Biochemist: The target is acyl-CoA thioesterase: MSPVNDLDTALPDGRQPALRVMPMPADLNPAGDVFGGWIMAMVDIAGAIPARRRAKSRVATVAVNSFVFKQPVSVGDLVSFYADVVSLGRTSVTVDVEVYAERDPENPVVVKVTEARLTYVALDDKGRKRPIPAE

The starting minibinder is: GPIYSEEDAIFVALGFAIRSAEAPALNDDTATMHVKFSDDFEVDAELRKDDDGELELTIEIRKDGRERVYTYR

A model of the two together, with the target as the first chain:
């Protein structure tokens, strides 16, 4: 057994991911690693899912409050994004996103790739800020 | 840990700016990003809408004790 820290990491128990995807060849740099920009774009999308549900409207990203790259993602990884609302403002929703990669189907390992916190603002049909509904 | 370059930081900030182009109008003419690649490598970006309605992206990269600032319109 390889002494890999990945064996101490597991997917969040009892939670459904907002997204689960495998990177495509077009998402890779020449070395076979997934571009960091792809990961951030997917995090932004993943965080928007619970944010738009809570806001009952479309949302726009106004801040990436923190975003920490922990491990690279490679071709063949199955990447899962878990997003949860952690606070509300009058017109804003703040979301935590955690990203995990599952690799090596023969000797399965899970690694934590990214931790992020993002803030979204709710928009009405005219593109103006709107209050977050009470429910 | 992951090995990322200053070019990666710039691309991340540019992607943020593209996806958040609408945000300054909604958030006091600004949208912001803070990304940590490692303990000695961080990037901050600010997308700001000026008085003419044009967007300006400022990227501040701090790596290995050095700072570089880039501005894009």
């Amino acid at each position: 057994m390889s002494p890999v820290n990945d064996l101490d990491t597991a997917l969040p128990d009892g939670r459904q991911p907002a997204l689960r995807v495998m990177p495509m060849p077009a998402d890779l740099n020449p070395a076979g690693d997934v571009f960091g920009g792809w990961i951030m774009a997917m995090v932004d999308i993943a965080g928007a899912i619970p944010a738009r549900r809570r806001a009952k409207s479309r949302v726009a990203t106004v801040a990436v409050n923190s975003f920490v790259f922990k491990q690279p993602v490679s071709v063949g990884d199955l990447v899962s994004f878990y997003a949860d609302v952690v606070s509300l403002g009058r017109t804003s929703v703040t979301v935590d996103v955690e990203v995990y990669a599952e690799r090596d189907p023969e000797n399965p390992v899970v690694v934590k790739v990214t931790e992020a916190r993002l803030t979204y603002v709710a928009l009405d049909d005219k593109g103006r800020k709107r209050p977050i509904p009470a429910e | 840990g992951p090995i990322y370059s200053e070019e990666d930081a710039i691309f991340v900030a540019l992607g943020f700016a593209i996806r958040s182009a609408e945000a300054p109008a909604l958030n006091d003419d600004t949208a912001t990003m803070h990304v940590k690649f490692s303990d000695d490598f961080e990037v901050d970006a600010e997308l700001r809408k000026d008085d003419d309605g044009e967007l300006e992206l400022t990227i501040e990269i701090r790596k290995d004790g050095r700072e570089r600032v880039y501005t894009y319109r």

Structural biologist: All the structures and outcomes we discuss are computed predictions, not measurements.

Biochemist: The first candidate is F16H+L26E+F37V. Binder Phe16 rests on target Val64, Leu26 on target Leu123, Arg128 and Lys129, and Phe37 on target Phe69. Are these swaps deleterious to binding?

Structural biologist: Yes, severely so in the prediction. No reliable bound arrangement emerges, so the new contacts are unknown. Losing so much hydrophobic surface at once may be the cause.

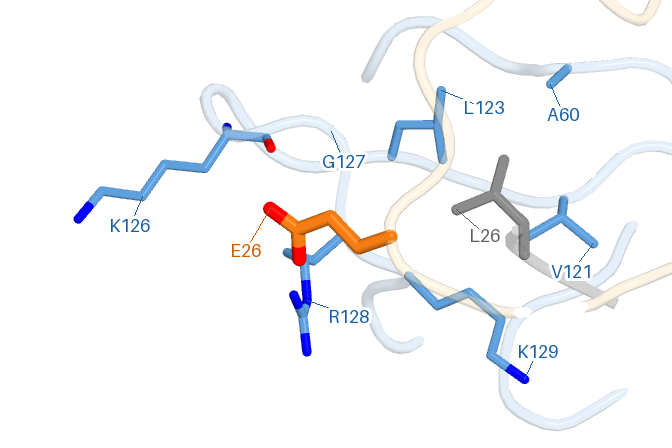
L26E, overlaid on the earlier pose near target Leu123, Arg128 and Lys129, with the old side chain gray, the new one orange and target residues blue. Dashes in these pictures mark polar contacts in a single prediction; some don't hold up in repeat predictions, and the text doesn't count them.

Biochemist: Binder Val12 touches target Met40, while Thr32 and His34 pair backbones with target Val62, Val64 and Phe67. Would V12N+T32L+H34F bind better or worse than the running best, still the starting design?

Structural biologist: Far worse, as modelled. The pairing survives, Phe34 meets target Ser66, and Asn12 hydrogen-bonds to target Gly37's backbone. A polar amide against Met40 may be costly, though no swap is isolated.

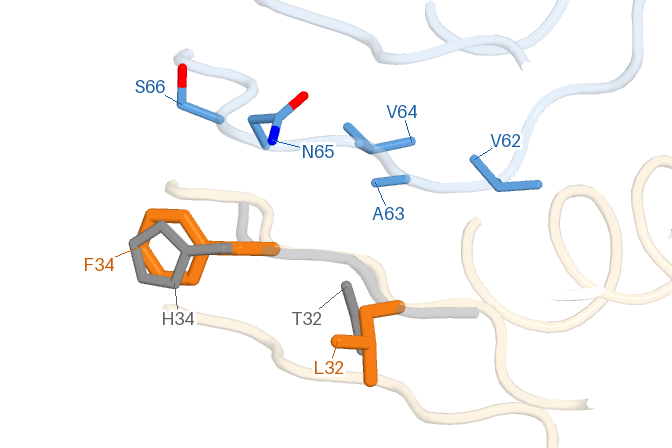
H34F and T32L beside the target strand from Val62 to Ser66.

Biochemist: Binder Phe16 and Ala31 lie against target Val64 and Val62, respectively. If F16D+A31V were made, would binding suffer?

Structural biologist: Yes, predicted binding suffers greatly. Val31 keeps that contact, but the binder shifts and Asp16 only grazes target Met40 and Val64. A carboxylate probably suits this greasy patch poorly.

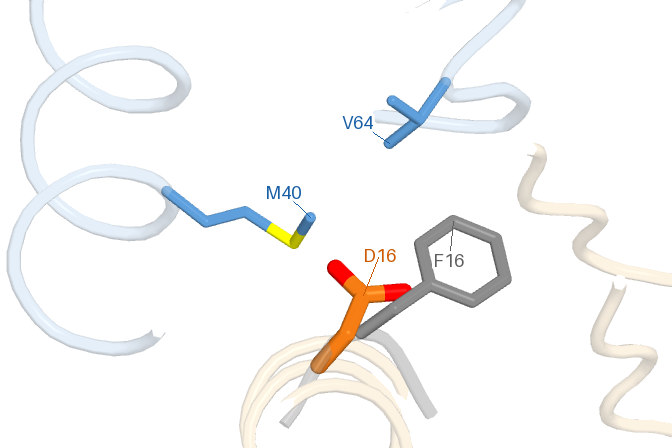
F16D with target Met40 and Val64.

Biochemist: Binder Pro2 has no lasting contact, and Ala31 sits on target Val62. Would P2S+A31F compromise the hold?

Structural biologist: Yes, a weaker hold is predicted. Phe31 spreads from target Thr61 to Val64, but the binder moves and its Glu22 loses a salt bridge to target Arg58. The ring may be too bulky for the original fit.

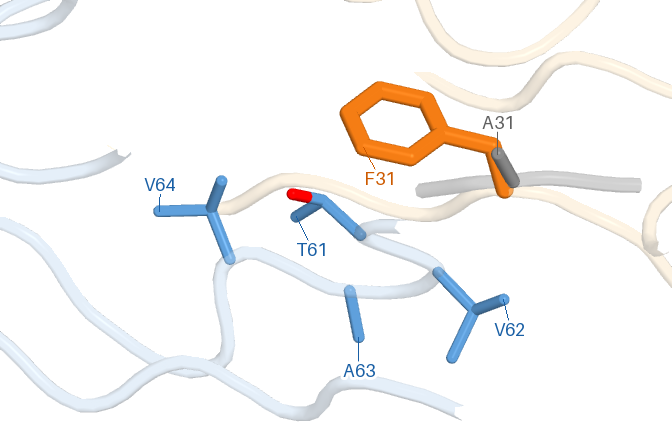
A31F with target Thr61, Val62, Ala63 and Val64.

Biochemist: Binder Lys36 pairs with the target strand and touches its Val68, while Phe37 meets target Phe69. Should I expect K36E+F37E to leave binding intact, or change it?

Structural biologist: Expect a change for the worse. Glu36 keeps the backbone bonds but loses Val68, and Glu37 hardly reaches Phe69. Lost aromatic packing is a plausible cause.

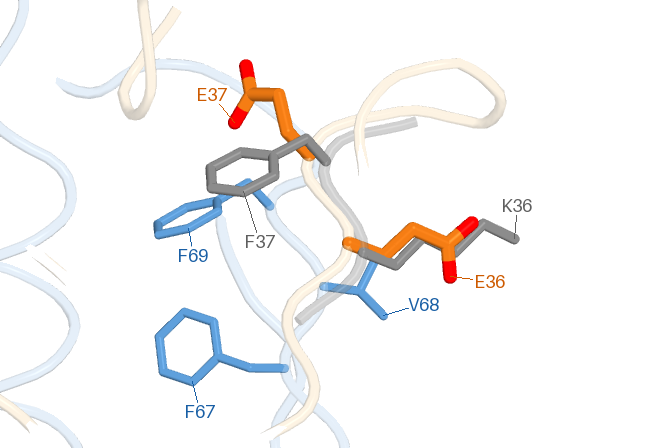
K36E and F37E with target Phe67, Val68 and Phe69.

Biochemist: Binder Leu26 contacts target Leu123, Arg128 and Lys129, and Val35 contacts target Met40, Phe67 and Phe69. Could L26F+V35M weaken the interaction?

Structural biologist: Yes, the computed interaction weakens sharply. Phe26 finds no stable partner, and Met35 retains only Phe69. A compact, branched valine may suit this strand better than flexible methionine, though either swap could be responsible.

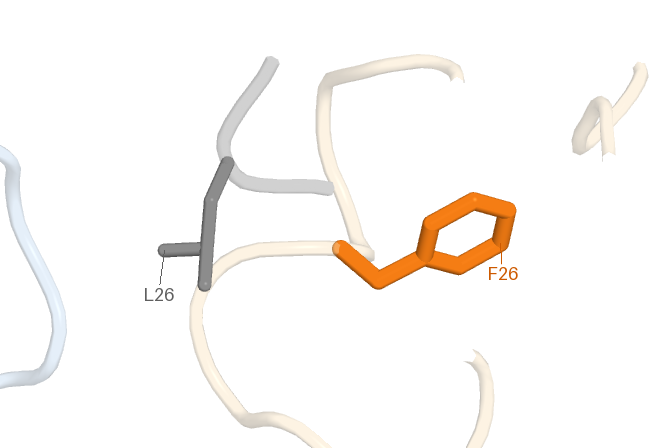
L26F, with the old binder overlaid on the new pose and no target residue near enough to draw.

Biochemist: Binder Glu22 forms a salt bridge with target Arg58, and Val35 sits among target Met40, Phe67 and Phe69. Is E22W+V35F deleterious?

Structural biologist: Yes, it is predicted to be. Phe35 adds target Val64, but Trp22 merely brushes target Arg58 and Ala60, and binder Ala23 leaves target Val62. The larger rings may disturb how the helix sits.

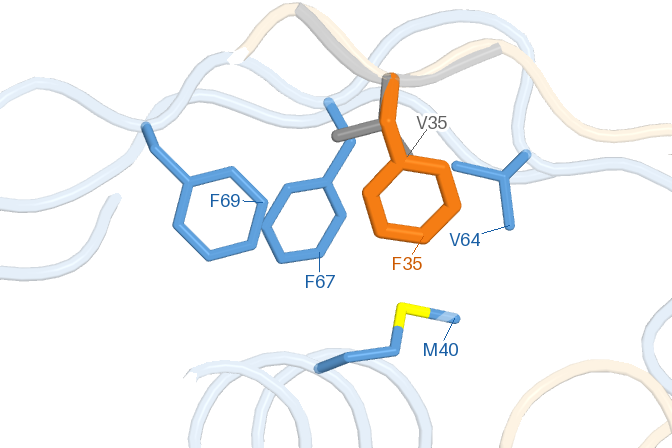
V35F with target Met40, Val64, Phe67 and Phe69.

Biochemist: Binder Phe16 touches target Val64, and Glu22 pairs with target Arg58. Would F16V+E22P bind better or worse than the running best?

Structural biologist: Much worse, by prediction, so the starting design stays. Val16 reaches target Met40 and Val64, while Pro22 has no lasting contact. Proline probably distorts the helix, and losing the ring may add to the cost.

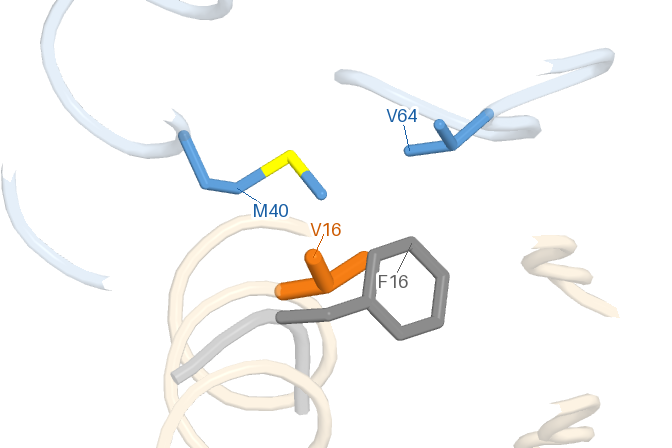
F16V with target Met40 and Val64.

Biochemist: Binder Gly15 and Asp29 lack stable contacts, while Glu22 has its bridge to target Arg58. If G15V+E22R+D29E were made, would binding suffer?

Structural biologist: No, predicted binding improves, and this becomes the running best. Val15 nestles against target Gly37, Met40 and Ala41. Glu29 touches target Val62 and forms a salt bridge with target Lys129. Arg22 lies on target Leu123, although close to the like charge of Arg58. Added helix packing and the longer acid's reach plausibly outweigh that repulsion, but the credit cannot be divided.

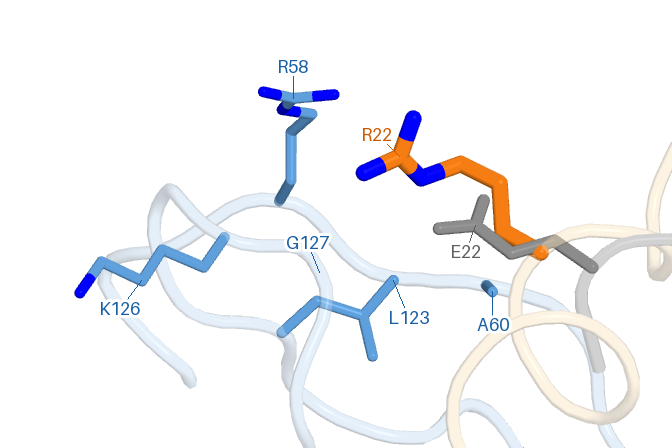
E22R with target Arg58, Ala60 and Leu123.

Biochemist: Binder Met33 touches target Val64, and Ile59 makes no regular target contact. Would M33L+I59V compromise the hold?

Structural biologist: Yes, the modelled hold loosens. Leu33 keeps Val64 and adds target Met40, so the contacts do not explain the decline.

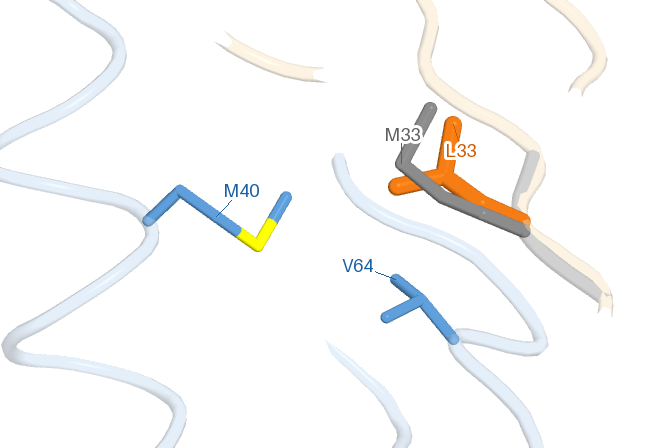
M33L with target Met40 and Val64.

Biochemist: Binder Asp8 skims target Phe35 and Gly36, and Ala31 rests on target Val62. Should I expect D8M+A31Y to leave binding intact, or change it?

Structural biologist: Expect a large change for the worse. Met8 finds no partner, Tyr31 covers target Thr61 to Ala63, and the binder shifts, losing contacts with target Gly36, Gly37 and Pro72. As with Phe31, a ring here seems to displace it.

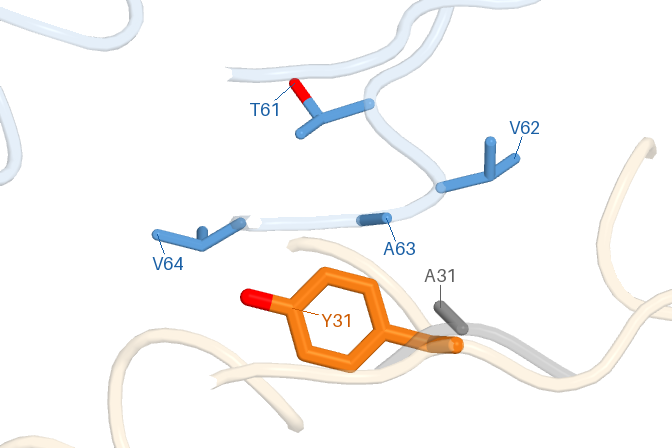
A31Y with target Thr61, Val62, Ala63 and Val64.

Biochemist: Binder Val15 contacts target Gly37, Met40 and Ala41, and Leu26 now touches target Gly127. Could V15L+L26K weaken the interaction?

Structural biologist: Unlikely; it is predicted to stay similar, and the running best is unchanged. Leu15 keeps only Gly37 and Lys26 has no firm contact, but binder Ala23 regains target Val62, perhaps compensating. Leu26 appears dispensable in this design.

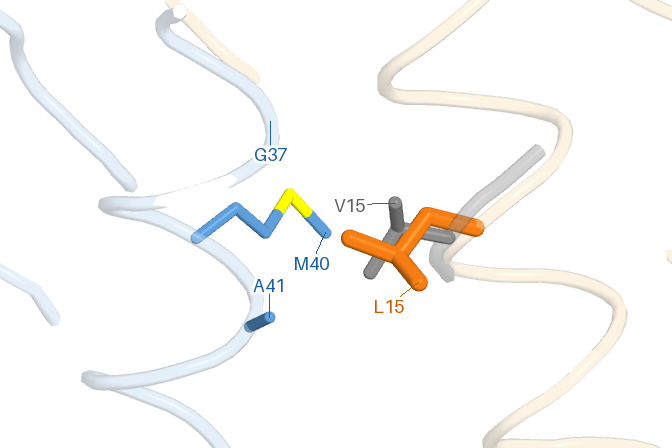
V15L with target Gly37, Met40 and Ala41.

Biochemist: Binder Val12 touches target Gly36 and Met40, Met33 touches target Val64, and Lys36 pairs with target Phe67 and Phe69. Is V12A+M33W+K36V deleterious?

Structural biologist: Yes, strongly, as computed. Ala12 keeps only Met40, while Trp33 and Val36 preserve the old contacts. The binder moves, however, pulling its Val15 off target Gly37 and Met40. Shrinking one side chain while enlarging another may unbalance the packing.

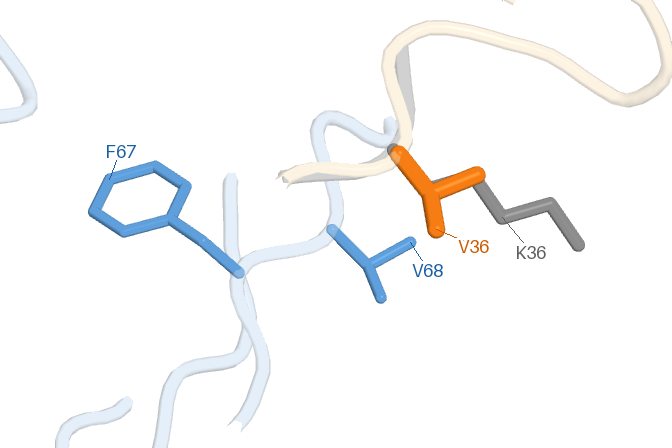
K36V with target Phe67 and Val68.

Biochemist: Binder Arg19 forms a salt bridge with target Asp44, and Phe37 leans on target Phe69. Would R19P+F37V bind better or worse than the running best?

Structural biologist: Far worse, the prediction says. Pro19 loses the bridge, Val37 scarcely meets Phe69, and the binder repositions. Both losses probably matter, and proline may also strain the helix.

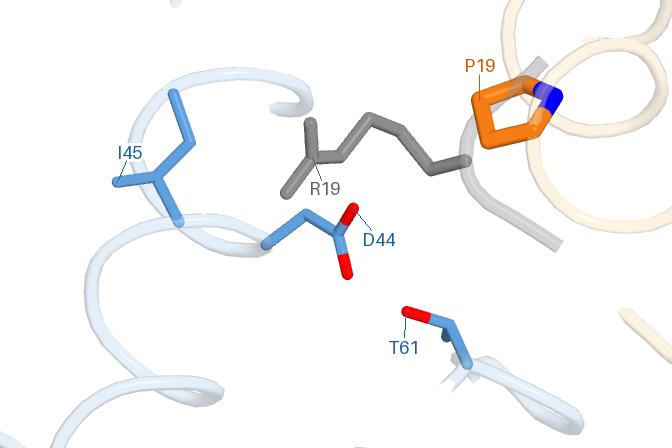
R19P with target Asp44, Ile45 and Thr61.

Biochemist: Binder Ile3 touches target Asp33 and Pro72, Ser20 touches target Thr61, and Arg22 lies on target Leu123 near Arg58. If I3P+S20A+R22D were made, would binding suffer?

Structural biologist: No, it is expected to hold steady, and the running best stays. Pro3 disengages, Ala20 keeps Thr61, and Asp22 only brushes target Arg58 and Ala60. The lost contacts may be minor, or offset by relief of the charge repulsion.

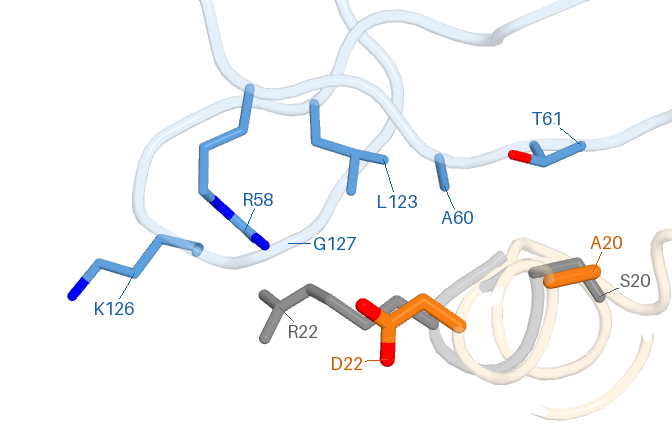
R22D and S20A with target Arg58, Ala60, Thr61 and Leu123.

Biochemist: Binder Val12 meets target Gly36 and Met40, Arg19 bridges to target Asp44, and Met33 meets target Val64. Would V12I+R19S+M33L compromise the hold?

Structural biologist: Yes, the predicted hold is much weaker. Ile12 adds target Phe69 and Leu33 adds Met40, but binder Val15 loses target Met40 and Ala41. Ser19 hydrogen-bonds to Asp44, probably a poor substitute for a charged pair.

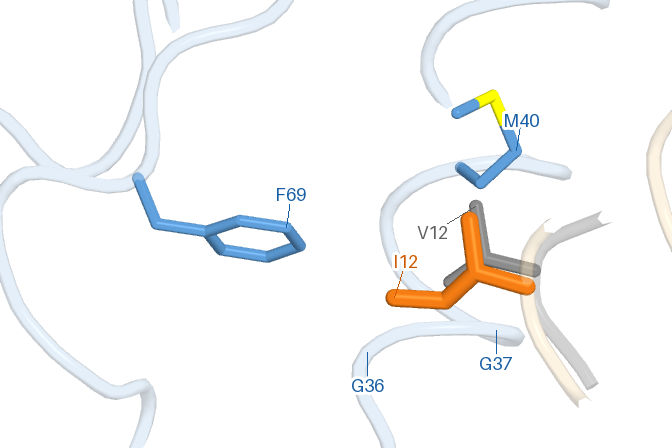
V12I with target Gly36, Gly37, Met40 and Phe69.

Biochemist: Binder Phe11 lies against target Phe35 and Gly37, and Leu26 against target Gly127. Could F11G+L26A weaken the interaction?

Structural biologist: Unlikely; it is predicted to strengthen it, and this becomes the running best. Gly11 just grazes Gly37, Ala26 keeps Gly127, and binder Asp8 gains a hydrogen bond to target Gly36's backbone. Less bulk may let the helix settle, though neither swap is tested alone.

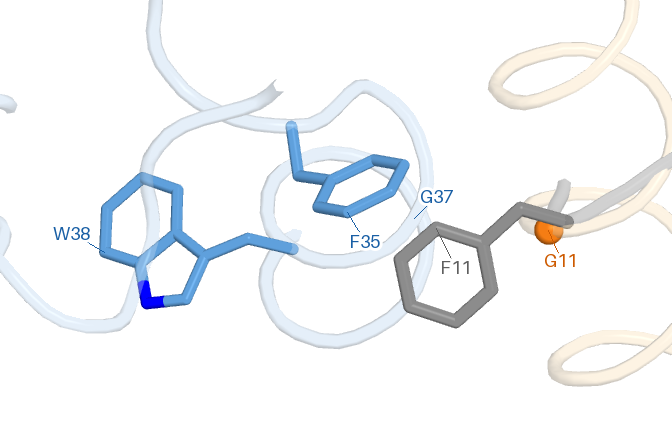
F11G with target Phe35, Gly37 and Trp38.

Biochemist: Binder Gly1 has no settled contact, and Ile3 touches target Asp33 and Pro72. Is G1H+I3P deleterious?

Structural biologist: No, it is neutral in the prediction, and is not carried forward. Neither His1 nor Pro3 engages the target steadily, again suggesting that this tip contributes little.

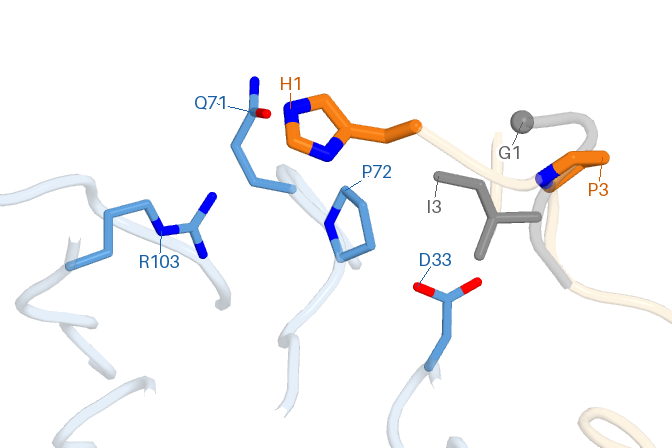
I3P and G1H with target Asp33, Gln71 and Pro72.

Biochemist: Binder Val12 contacts target Gly36 and Met40, while Glu29 touches target Val62 and bridges to Lys129. Would V12F+E29K bind better or worse than the running best?

Structural biologist: Much worse, as modelled. Phe12 adds target Gly37, Phe67 and Phe69, but Lys29 loses its contacts, and binder Asn27 loses its hydrogen bond to target Gly127. Reversing the charge near Lys129 probably hurts, and the ring may crowd its site.

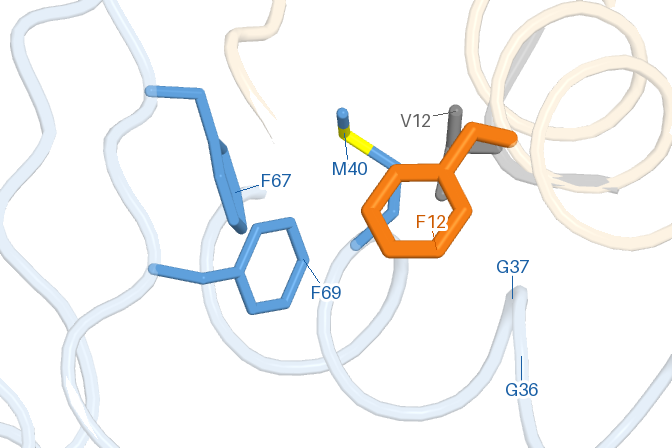
V12F with target Gly36, Gly37, Met40, Phe67 and Phe69.

Biochemist: Which design is best overall?

Structural biologist: The one combining G15V+E22R+D29E with F11G+L26A. It has a confidently modelled interface and is predicted to bind far better than the start: GPIYSEEDAIGVALVFAIRSARAPAANDETATMHVKFSDDFEVDAELRKDDDGELELTIEIRKDGRERVYTYR

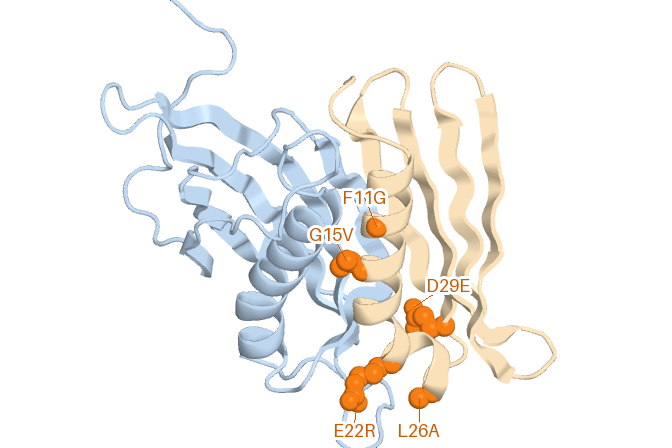
The whole final complex, with the target pale blue, the binder pale orange and side chains that differ from the start as orange spheres.

Biochemist: What does this target want from a binder?

Structural biologist: The predictions favor a binder strand whose residues 32, 34 and 36 pair backbones with target Val62, Val64, Phe67 and Phe69. Pairing alone seems insufficient, since several poorer candidates keep it. The neighboring binder side chains supply a hydrophobic fit: small Ala31 on target Val62, Met33 on target Met40 and Val64, compact Val35 on target Phe67 and Phe69, and aromatic Phe37 on Phe69.

On the binder helix, they favor modest hydrophobic residues at 12 and 15 near target Gly36, Gly37 and Met40, with Phe16 on target Val64 and small residues at 11 and 26. Charges match where binder Arg19 meets target Asp44 and binder Glu29 meets target Lys129. Binder positions 1, 3, 20 and 22 look more tolerant.

They disfavor rings at binder position 31, polar replacements at 12, 16 or 37, proline within the helix, and loss of either salt bridge. These preferences are inferred from grouped swaps, but a bigger side chain repeatedly touches more of the target while the design as a whole fares worse.